# A nanobody against a YCII-related protein, mutation by mutation

The target is the YCII-related domain-containing protein of Edaphobacter sp. 4G125, possibly just one domain of it: MFFFLKLIPPRSSFAADMNPQERDLMQQHVVHIRSYFESGSVLAFGPVLAPEGSFGMAILNVPDLSAAQNILETDPSVVAGLNRFEIYPMHLGGAQGARESS

The starting binder is a nanobody (VHH): EVKLVESGGGLVQPGGSLRLSCAASGSISSLYLMGWYRQTPGKQRDLVADITTAGITKYGDSVKGRFTISRDNTKNTVYLQMNSLKPEDTAVYYCYGLSDWLLNYWGQGTQVTVSS

The predicted pose of the binder on its target:
Amino acid sequence: MFFFLKLIPPRSSFAADMNPQERDLMQQHVVHIRSYFESGSVLAFGPVLAPEGSFGMAILNVPDLSAAQNILETDPSVVAGLNRFEIYPMHLGGAQGARESS
Amino acid sequence: EVKLVESGGGLVQPGGSLRLSCAASGSISSLYLMGWYRQTPGKQRDLVADITTAGITKYGDSVKGRFTISRDNTKNTVYLQMNSLKPEDTAVYYCYGLSDWLLNYWGQGTQVTVSS
Repeated sequence: MFFFLKLIPPRSSFAADMNPQERDLMQQHVVHIRSYFESGSVLAFGPVLAPEGSFGMAILNVPDLSAAQNILETDPSVVAGLNRFEIYPMHLGGAQGARESS
Repeated sequence: EVKLVESGGGLVQPGGSLRLSCAASGSISSLYLMGWYRQTPGKQRDLVADITTAGITKYGDSVKGRFTISRDNTKNTVYLQMNSLKPEDTAVYYCYGLSDWLLNYWGQGTQVTVSS
């Protein structure tokens, strides 16, 4: 199944003004999510530039919603209350080879 | 660990030009967003300019039309061409990078001084 993930930082200026504790949590977040990217559970990811502030996105390919929720609920940045997340089931209508990220 | 190294700062007369460079190196070879912030004593850091790997740019209002940001993705290097410099542009200029997982990186800063 495919899911759209939105990772929501605590404030619109967060990318520019993380304090040291917040940056440490983001380093732990990177380690956590990278393992799922390397295993194939995260198919695509990256920052989205919105006028209101950047947020993170990912496309998940996991067996079910419980698996998708578990990835985020065990994320150190989410556990610590730094980042919020939204998960939506999606269908994948298509992907171009030039837009696939490995 | 990603490291950002700035160069090209210095002293210049009003109306002059400078070109800043910032190279990224380390275990993460590419940053989604690279750019520059500047800070004067007692004030907040302000965005000067940033640029994505796709070439999407954003400029601070006070530098639009005078500064141009560009990047070389193969060298992980960002450049800031600063023209028509004013005394108000005097600041420490910090290279800034944002990874694909929204982790930020900062350079140590380079001083730009525009003196009459």

Numbering runs sequentially along each chain and follows no antibody scheme. All structures and binding changes here are predicted, not measured.

The target's site includes the helical residues Ala15 and Ala16, the loop residue Met18, and a helical surface bearing Arg23, Met26, Gln27, His29, Val30, Ile33 and Arg34. A strand supplies Phe45, Gly46 and Pro47, while Leu49 and Ser54 lie in a loop. The nanobody approaches mainly through its third binding loop, CDR3, with help from CDR1 and the framework. Each mutant is made from, and compared with, the parent sequence, meaning the best design so far.

## The flanks of CDR3

Y105E replaces the binder's Tyr105, which rests against target Arg23. Predicted binding worsens, and the parent sequence stays. The mutant cannot be placed reliably on the target. Glutamate might seem a natural partner for arginine, but it apparently does not make up for the lost aromatic ring.

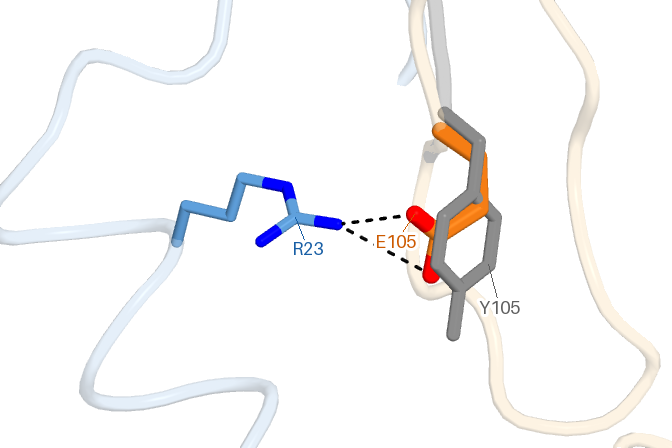
Y105E is shown beside target Arg23, with the old side chain gray, the new one orange and the target blue. Each close-up shows one of several predicted models, with close polar atoms joined by dashes; some don't hold up in repeat predictions, and the text doesn't count them.

Y96M changes the binder's Tyr96, which contacts target Ala15 and Ala16 and hydrogen-bonds to the Ala15 backbone. Set against the parent sequence, this mutant is predicted to be a roughly equivalent binder, and it is not kept. Methionine makes no consistent target contact, suggesting that the tyrosine's interactions are dispensable.

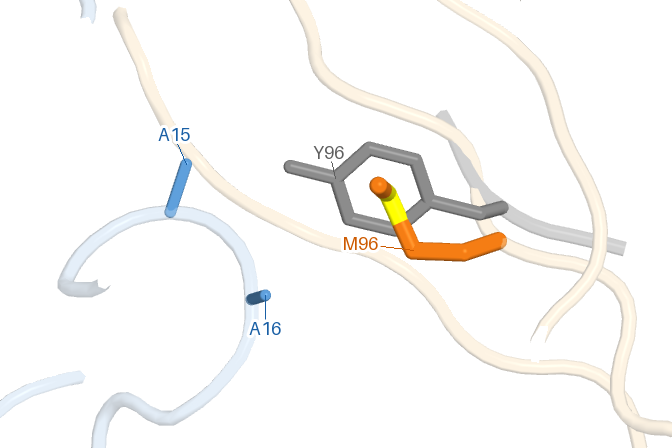
Y96M is shown with target Ala15 and Ala16.

## CDR3 between the target's strand and helices

L102D puts a charge in place of the binder's Leu102, which lies against target Pro47. Predicted binding rises, and this mutant becomes the parent sequence. Asp102 only grazes target Met18, Met26 and Pro47. These contacts do not explain the gain, though a short polar side chain may suit the loop here.

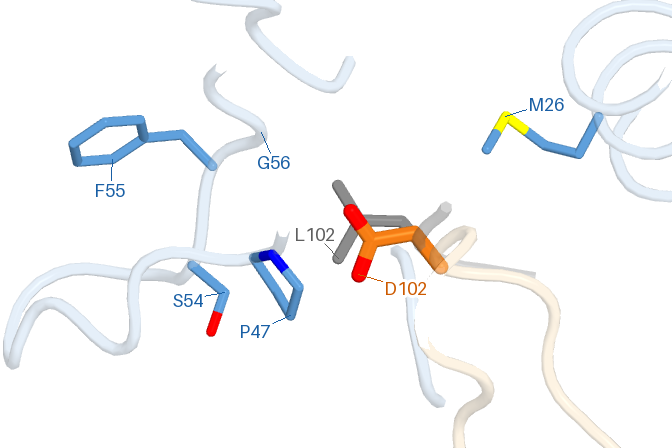
L102D is shown with target Met26, Pro47 and Ser54 to Gly56.

L103F enlarges the binder's Leu103, which nestles among target Arg23, Met26 and Gln27. Modelled binding worsens sharply, so leucine stays. No dependable binding geometry emerges; a rigid ring may fit this helical surface poorly.

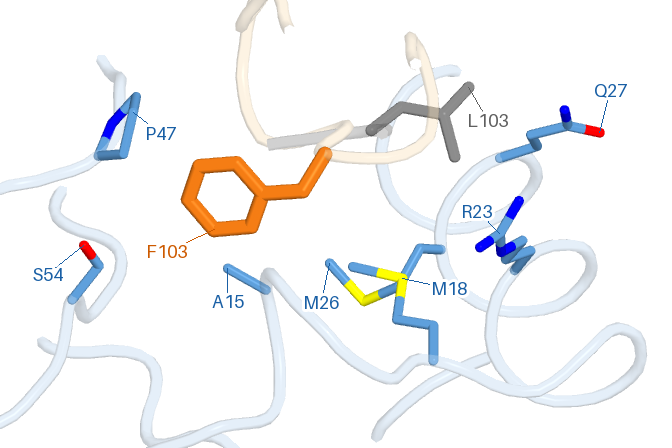
L103F is shown among target residues including Arg23, Met26 and Gln27.

Y96I substitutes isoleucine for the binder tyrosine that meets target Ala15 and Ala16. The mutant is predicted to be a far weaker binder and is dropped. Its placement is uncertain. Since methionine is tolerated, losing the ring is an unlikely cause, and isoleucine's branch at the beta carbon, next to the backbone, may be the problem.

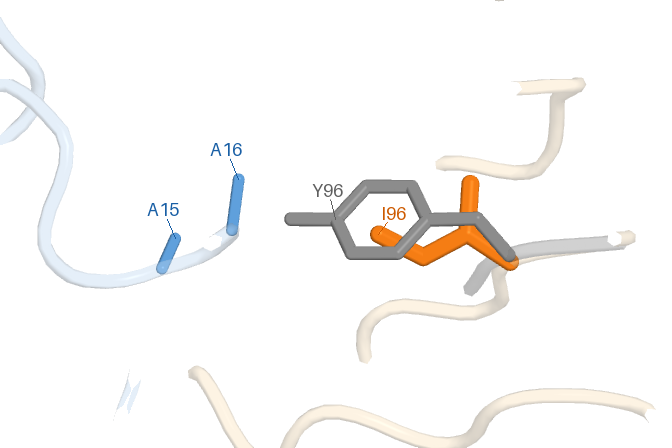
Y96I is laid onto the parent's pose beside target Ala15 and Ala16.

L103Y swaps the binder leucine touching target Arg23, Met26 and Gln27 for tyrosine. Computed binding drops steeply, leaving the parent sequence unchanged. The new contacts cannot be trusted, but the parallel with phenylalanine suggests that aromatic bulk is unwelcome here.

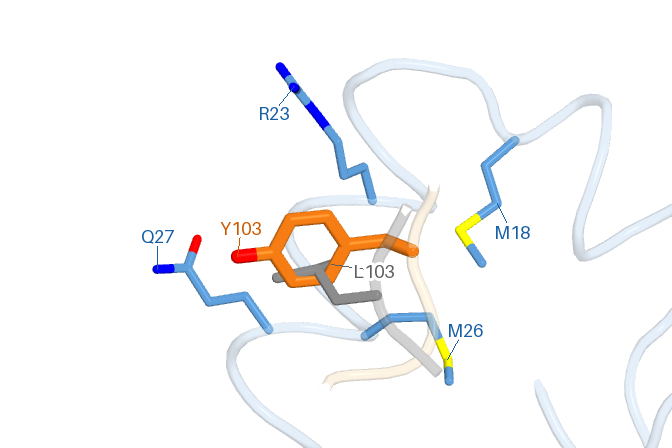
L103Y is shown with target Met18, Arg23, Met26 and Gln27.

## CDR1 and the base of CDR3

Y32L and Y96R come together. The binder's Tyr32, in CDR1, covers target Pro47 and Leu49, while its Tyr96 meets target Ala15 and Ala16. Predicted binding worsens greatly, and neither mutation is kept. The complex has no reliable arrangement. Losing a ring at 32 or placing a charge near the alanines could each be responsible.

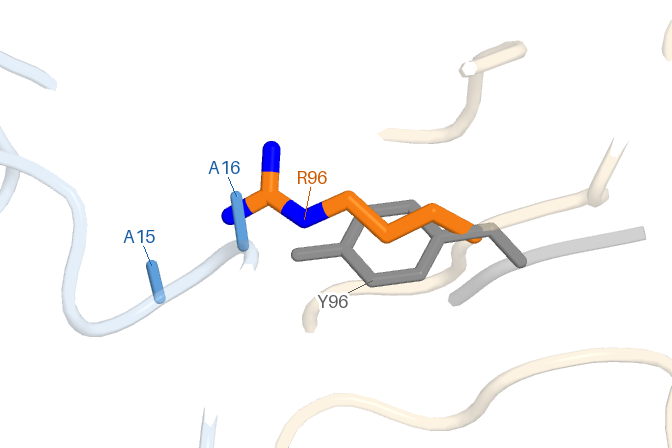
Y96R is shown with target Ala15 and Ala16.

S30R lengthens the binder's Ser30, a CDR1 residue with no lasting target contact. The mutant is expected to bind about as well as the parent sequence, which is retained. Arg30 merely brushes the target's Ser101, probably too lightly to matter.

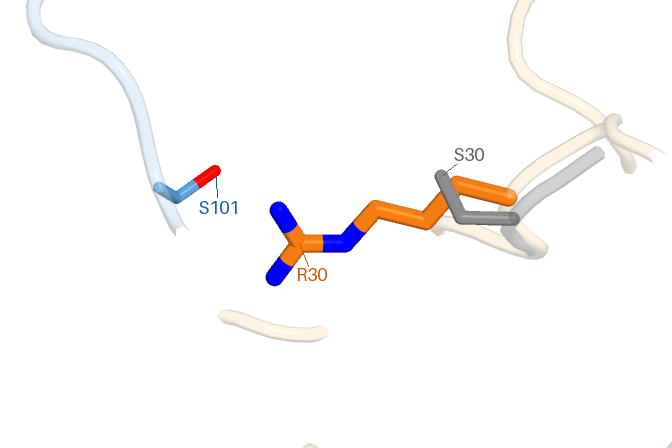
S30R is shown with target Ser101.

Y96R and L103E introduce charges at two binder positions, one facing target Ala15 and Ala16, the other target Arg23, Met26 and Gln27. Predicted binding drops heavily, and the pair is discarded. With no trustworthy geometry, there is no evidence of a salt bridge to Arg23. Either charge could be costly to bury.

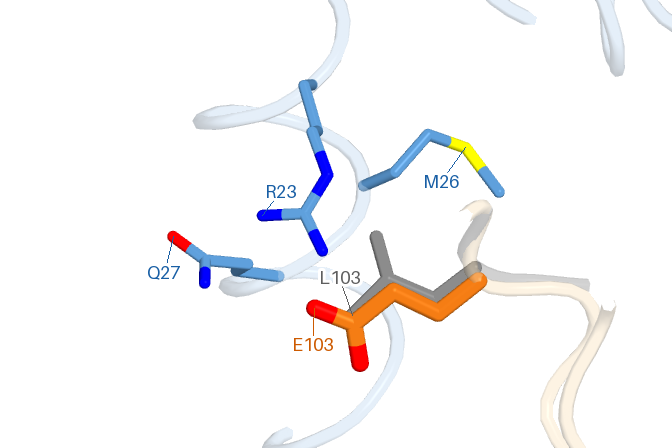
L103E is laid onto the parent's pose near target Arg23, Met26 and Gln27.

Y96F removes only the hydroxyl from the binder's Tyr96, the residue hydrogen-bonded to the backbone of target Ala15. Predicted binding improves, and Phe96 joins Asp102 in the parent sequence. The ring still lies against target Ala15 and Ala16. Perhaps the hydrogen bond does not repay the cost of stripping water from the hydroxyl.

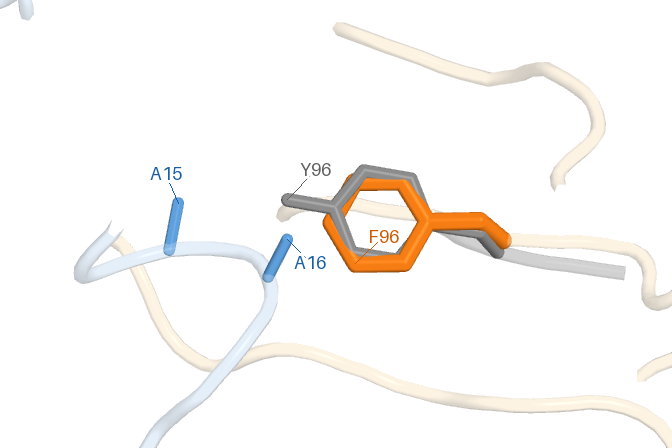
Y96F is shown with target Ala15 and Ala16.

F96V and N104L replace that ring and the binder's Asn104. The asparagine touches target Met18, hydrogen-bonds to the backbone of target Ala15, and makes both backbone and side-chain hydrogen bonds with target Arg23. The mutant is a far weaker binder in the prediction and is set aside. Its position on the target is unresolved. Valine is beta-branched and leucine's side chain cannot hydrogen-bond, so either may contribute.

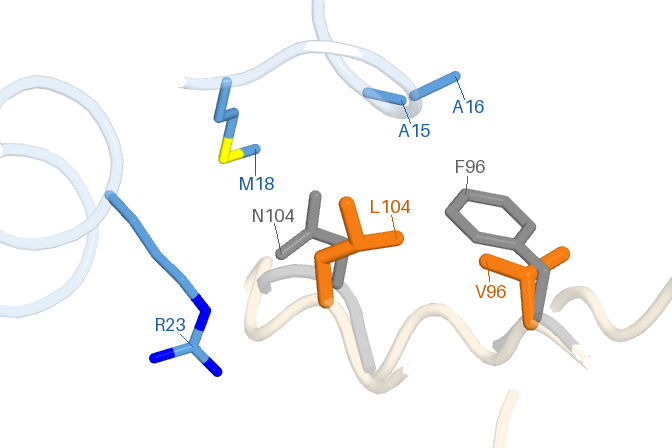
N104L and F96V are laid onto the parent's pose with target Ala15, Ala16, Met18 and Arg23.

Y32D exchanges the CDR1 ring over target Pro47 and Leu49 for aspartate. Modelled binding drops sharply, so tyrosine stays. Asp32 scarcely reaches either residue. Elsewhere, the binder's Asp102 settles against Pro47, while its Trp101 loses contact with target Phe37. A small charged group is probably poor cover for this nonpolar patch.

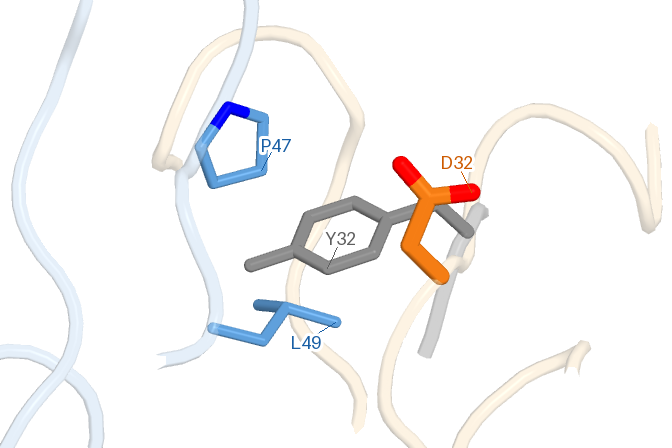
Y32D is shown with target Pro47 and Leu49.

## CDR3 across the hydrophobic face and Arg23

F96L and W101F shrink two binder residues. Phe96 contacts target Ala15 and Ala16, and Trp101 spans target Val30, Ile33, Arg34, Phe37 and Phe45. Predicted binding improves, and both mutations enter the parent sequence. Leu96 has no persistent target contact, while Phe101 keeps all the tryptophan's partners except Phe37. The smaller residues may let the loop sit better, but neither can be credited alone.

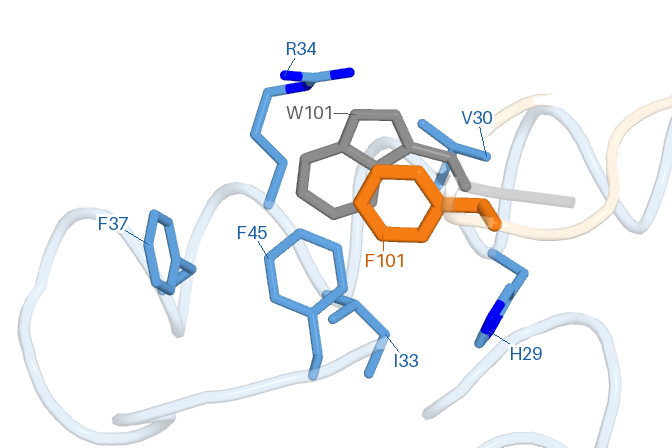
W101F is shown with target His29, Val30, Ile33, Arg34, Phe37 and Phe45.

L96V and D100H alter the binder's Leu96, which makes no regular contact, and its Asp100, which skims target Phe45, Gly46 and Pro47. The mutant is predicted to bind far more weakly and is not kept. No clear binding mode emerges. Beta branching at 96 is again a suspect, although histidine could also disturb the loop.

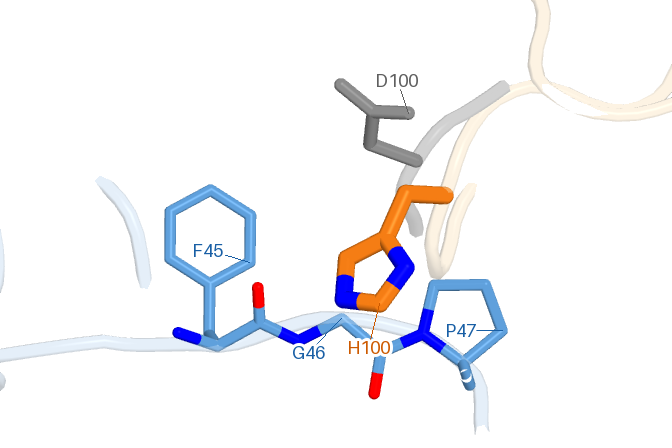
D100H is laid onto the parent's pose beside target Phe45, Gly46 and Pro47.

N104M changes only the binder asparagine that links target Ala15, Met18 and Arg23. Computed binding drops steeply, and Asn104 stays. The mutant cannot be positioned with confidence. Methionine lacks the amide group, so this single mutation suggests that the asparagine's hydrogen bonds matter.

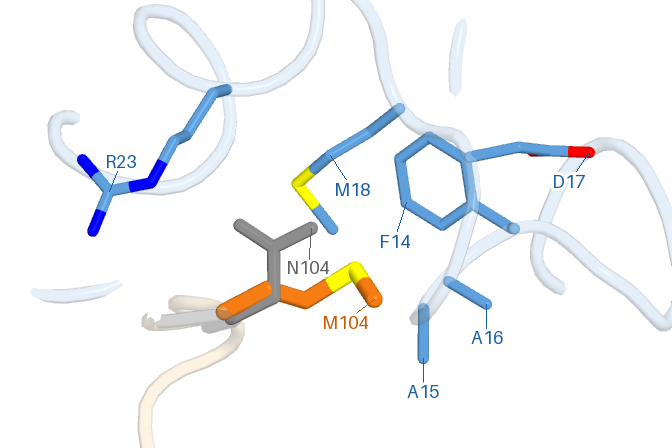
N104M is laid onto the parent's pose with target Phe14 to Met18 and Arg23.

F101Y and L103M modify the binder's Phe101, against target Val30, Ile33, Arg34 and Phe45, and its Leu103, now against target Arg23 and Gln27. Predicted binding worsens, and the parent sequence stands. Tyr101 keeps the same partners, and Met103 adds target Met26 and Val30, so lost contacts are not the explanation. Burying a hydroxyl or ordering a flexible methionine might carry a cost.

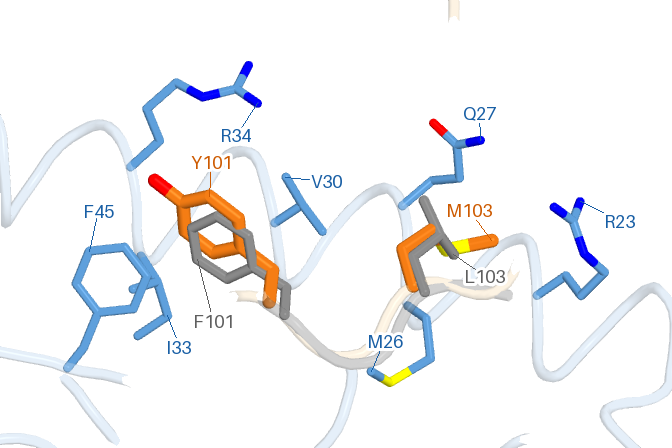
F101Y and L103M are shown with target residues including Arg23, Met26, Val30 and Phe45.

D102I makes the binder's Asp102, now resting on target Pro47, hydrophobic. The mutant is expected to be a much weaker binder and is dropped. Ile102 still contacts Pro47, leaving the loss unexplained by contacts. Together with L102D, it suggests that this position prefers a small polar or acidic residue.

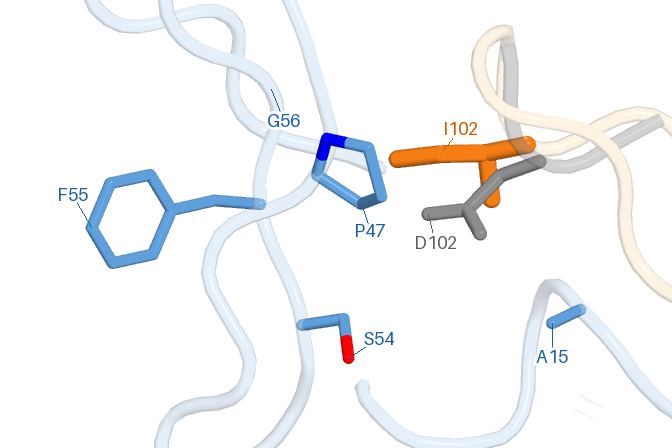
D102I is shown with target Ala15, Pro47 and Ser54 to Gly56.

L98A and D102W trim the binder's Leu98, which touches target Ala15, and enlarge its Asp102 beside target Pro47. Predicted binding falls a long way, and neither is carried forward. The modelled arrangement is unreliable. Lost packing at 98, crowding at 102 or both could account for the fall.

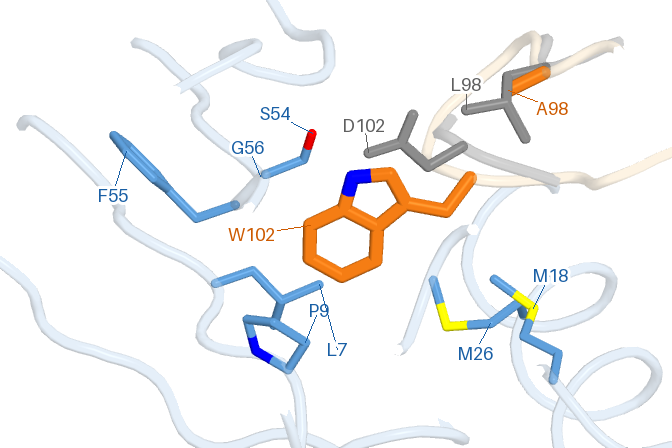
D102W and L98A are shown with target residues including Leu7, Pro9, Met18, Met26 and Ser54.

L103P puts proline in place of the binder leucine touching target Arg23 and Gln27. Predicted binding worsens greatly, so leucine remains. No convincing placement is found. Proline has less reach and restricts the backbone, which may distort CDR3 next to Asn104.

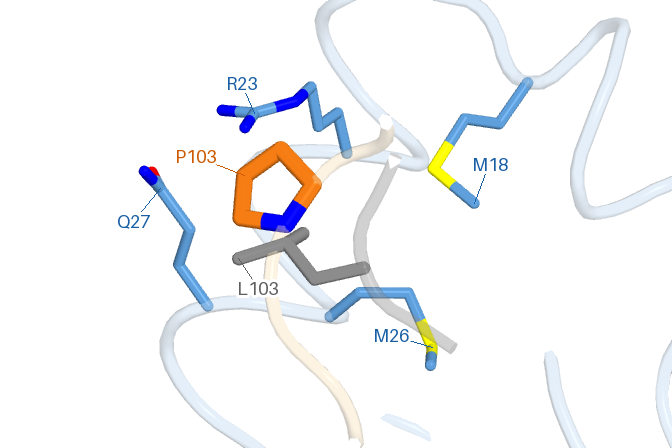
L103P is laid onto the parent's pose with target Met18, Arg23, Met26 and Gln27.

## The whole interface

The best design overall carries Y96L, W101F and L102D: EVKLVESGGGLVQPGGSLRLSCAASGSISSLYLMGWYRQTPGKQRDLVADITTAGITKYGDSVKGRFTISRDNTKNTVYLQMNSLKPEDTAVYYCLGLSDFDLNYWGQGTQVTVSS

It is predicted to bind far better than the starting nanobody, with moderate confidence in its modelled interface.

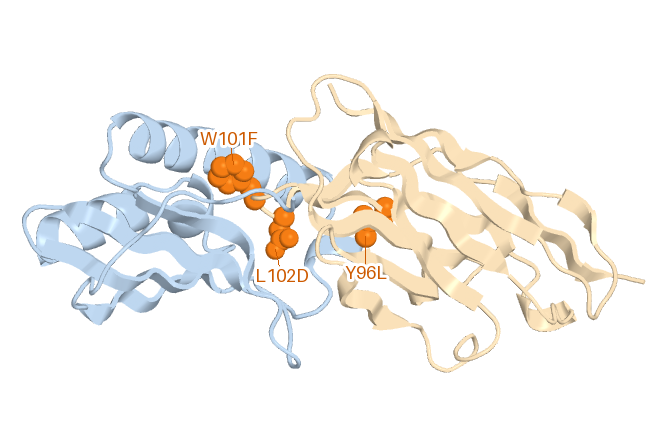
The final complex shows the target in pale blue and the binder in pale orange, with the Y96L, W101F and L102D side chains as orange spheres.

The predictions favor a binder with aromatic residues on two hydrophobic patches: Tyr32 over target Pro47 and Leu49, and Phe101 against target Val30, Ile33, Arg34 and Phe45. They also favor Leu103 against target Arg23 and Gln27, the amide of Asn104 linking target Ala15 and Arg23, and a short, acidic Asp102 beside target Pro47. The binder's Leu98 touches target Ala15, and its framework Tyr37 and Trp106 touch target Ala16, though none of these is tested alone. Binder position 96 accepts methionine, phenylalanine or, alongside Phe101, leucine, and needs no hydrogen bond.

On the binder, the predictions argue against aromatics or proline at 103, hydrophobic replacements at 102 and 104, and acidic residues at 32 and 105. They also disfavor isoleucine at 96 and, less certainly, valine or arginine there, since those appear only in double mutants.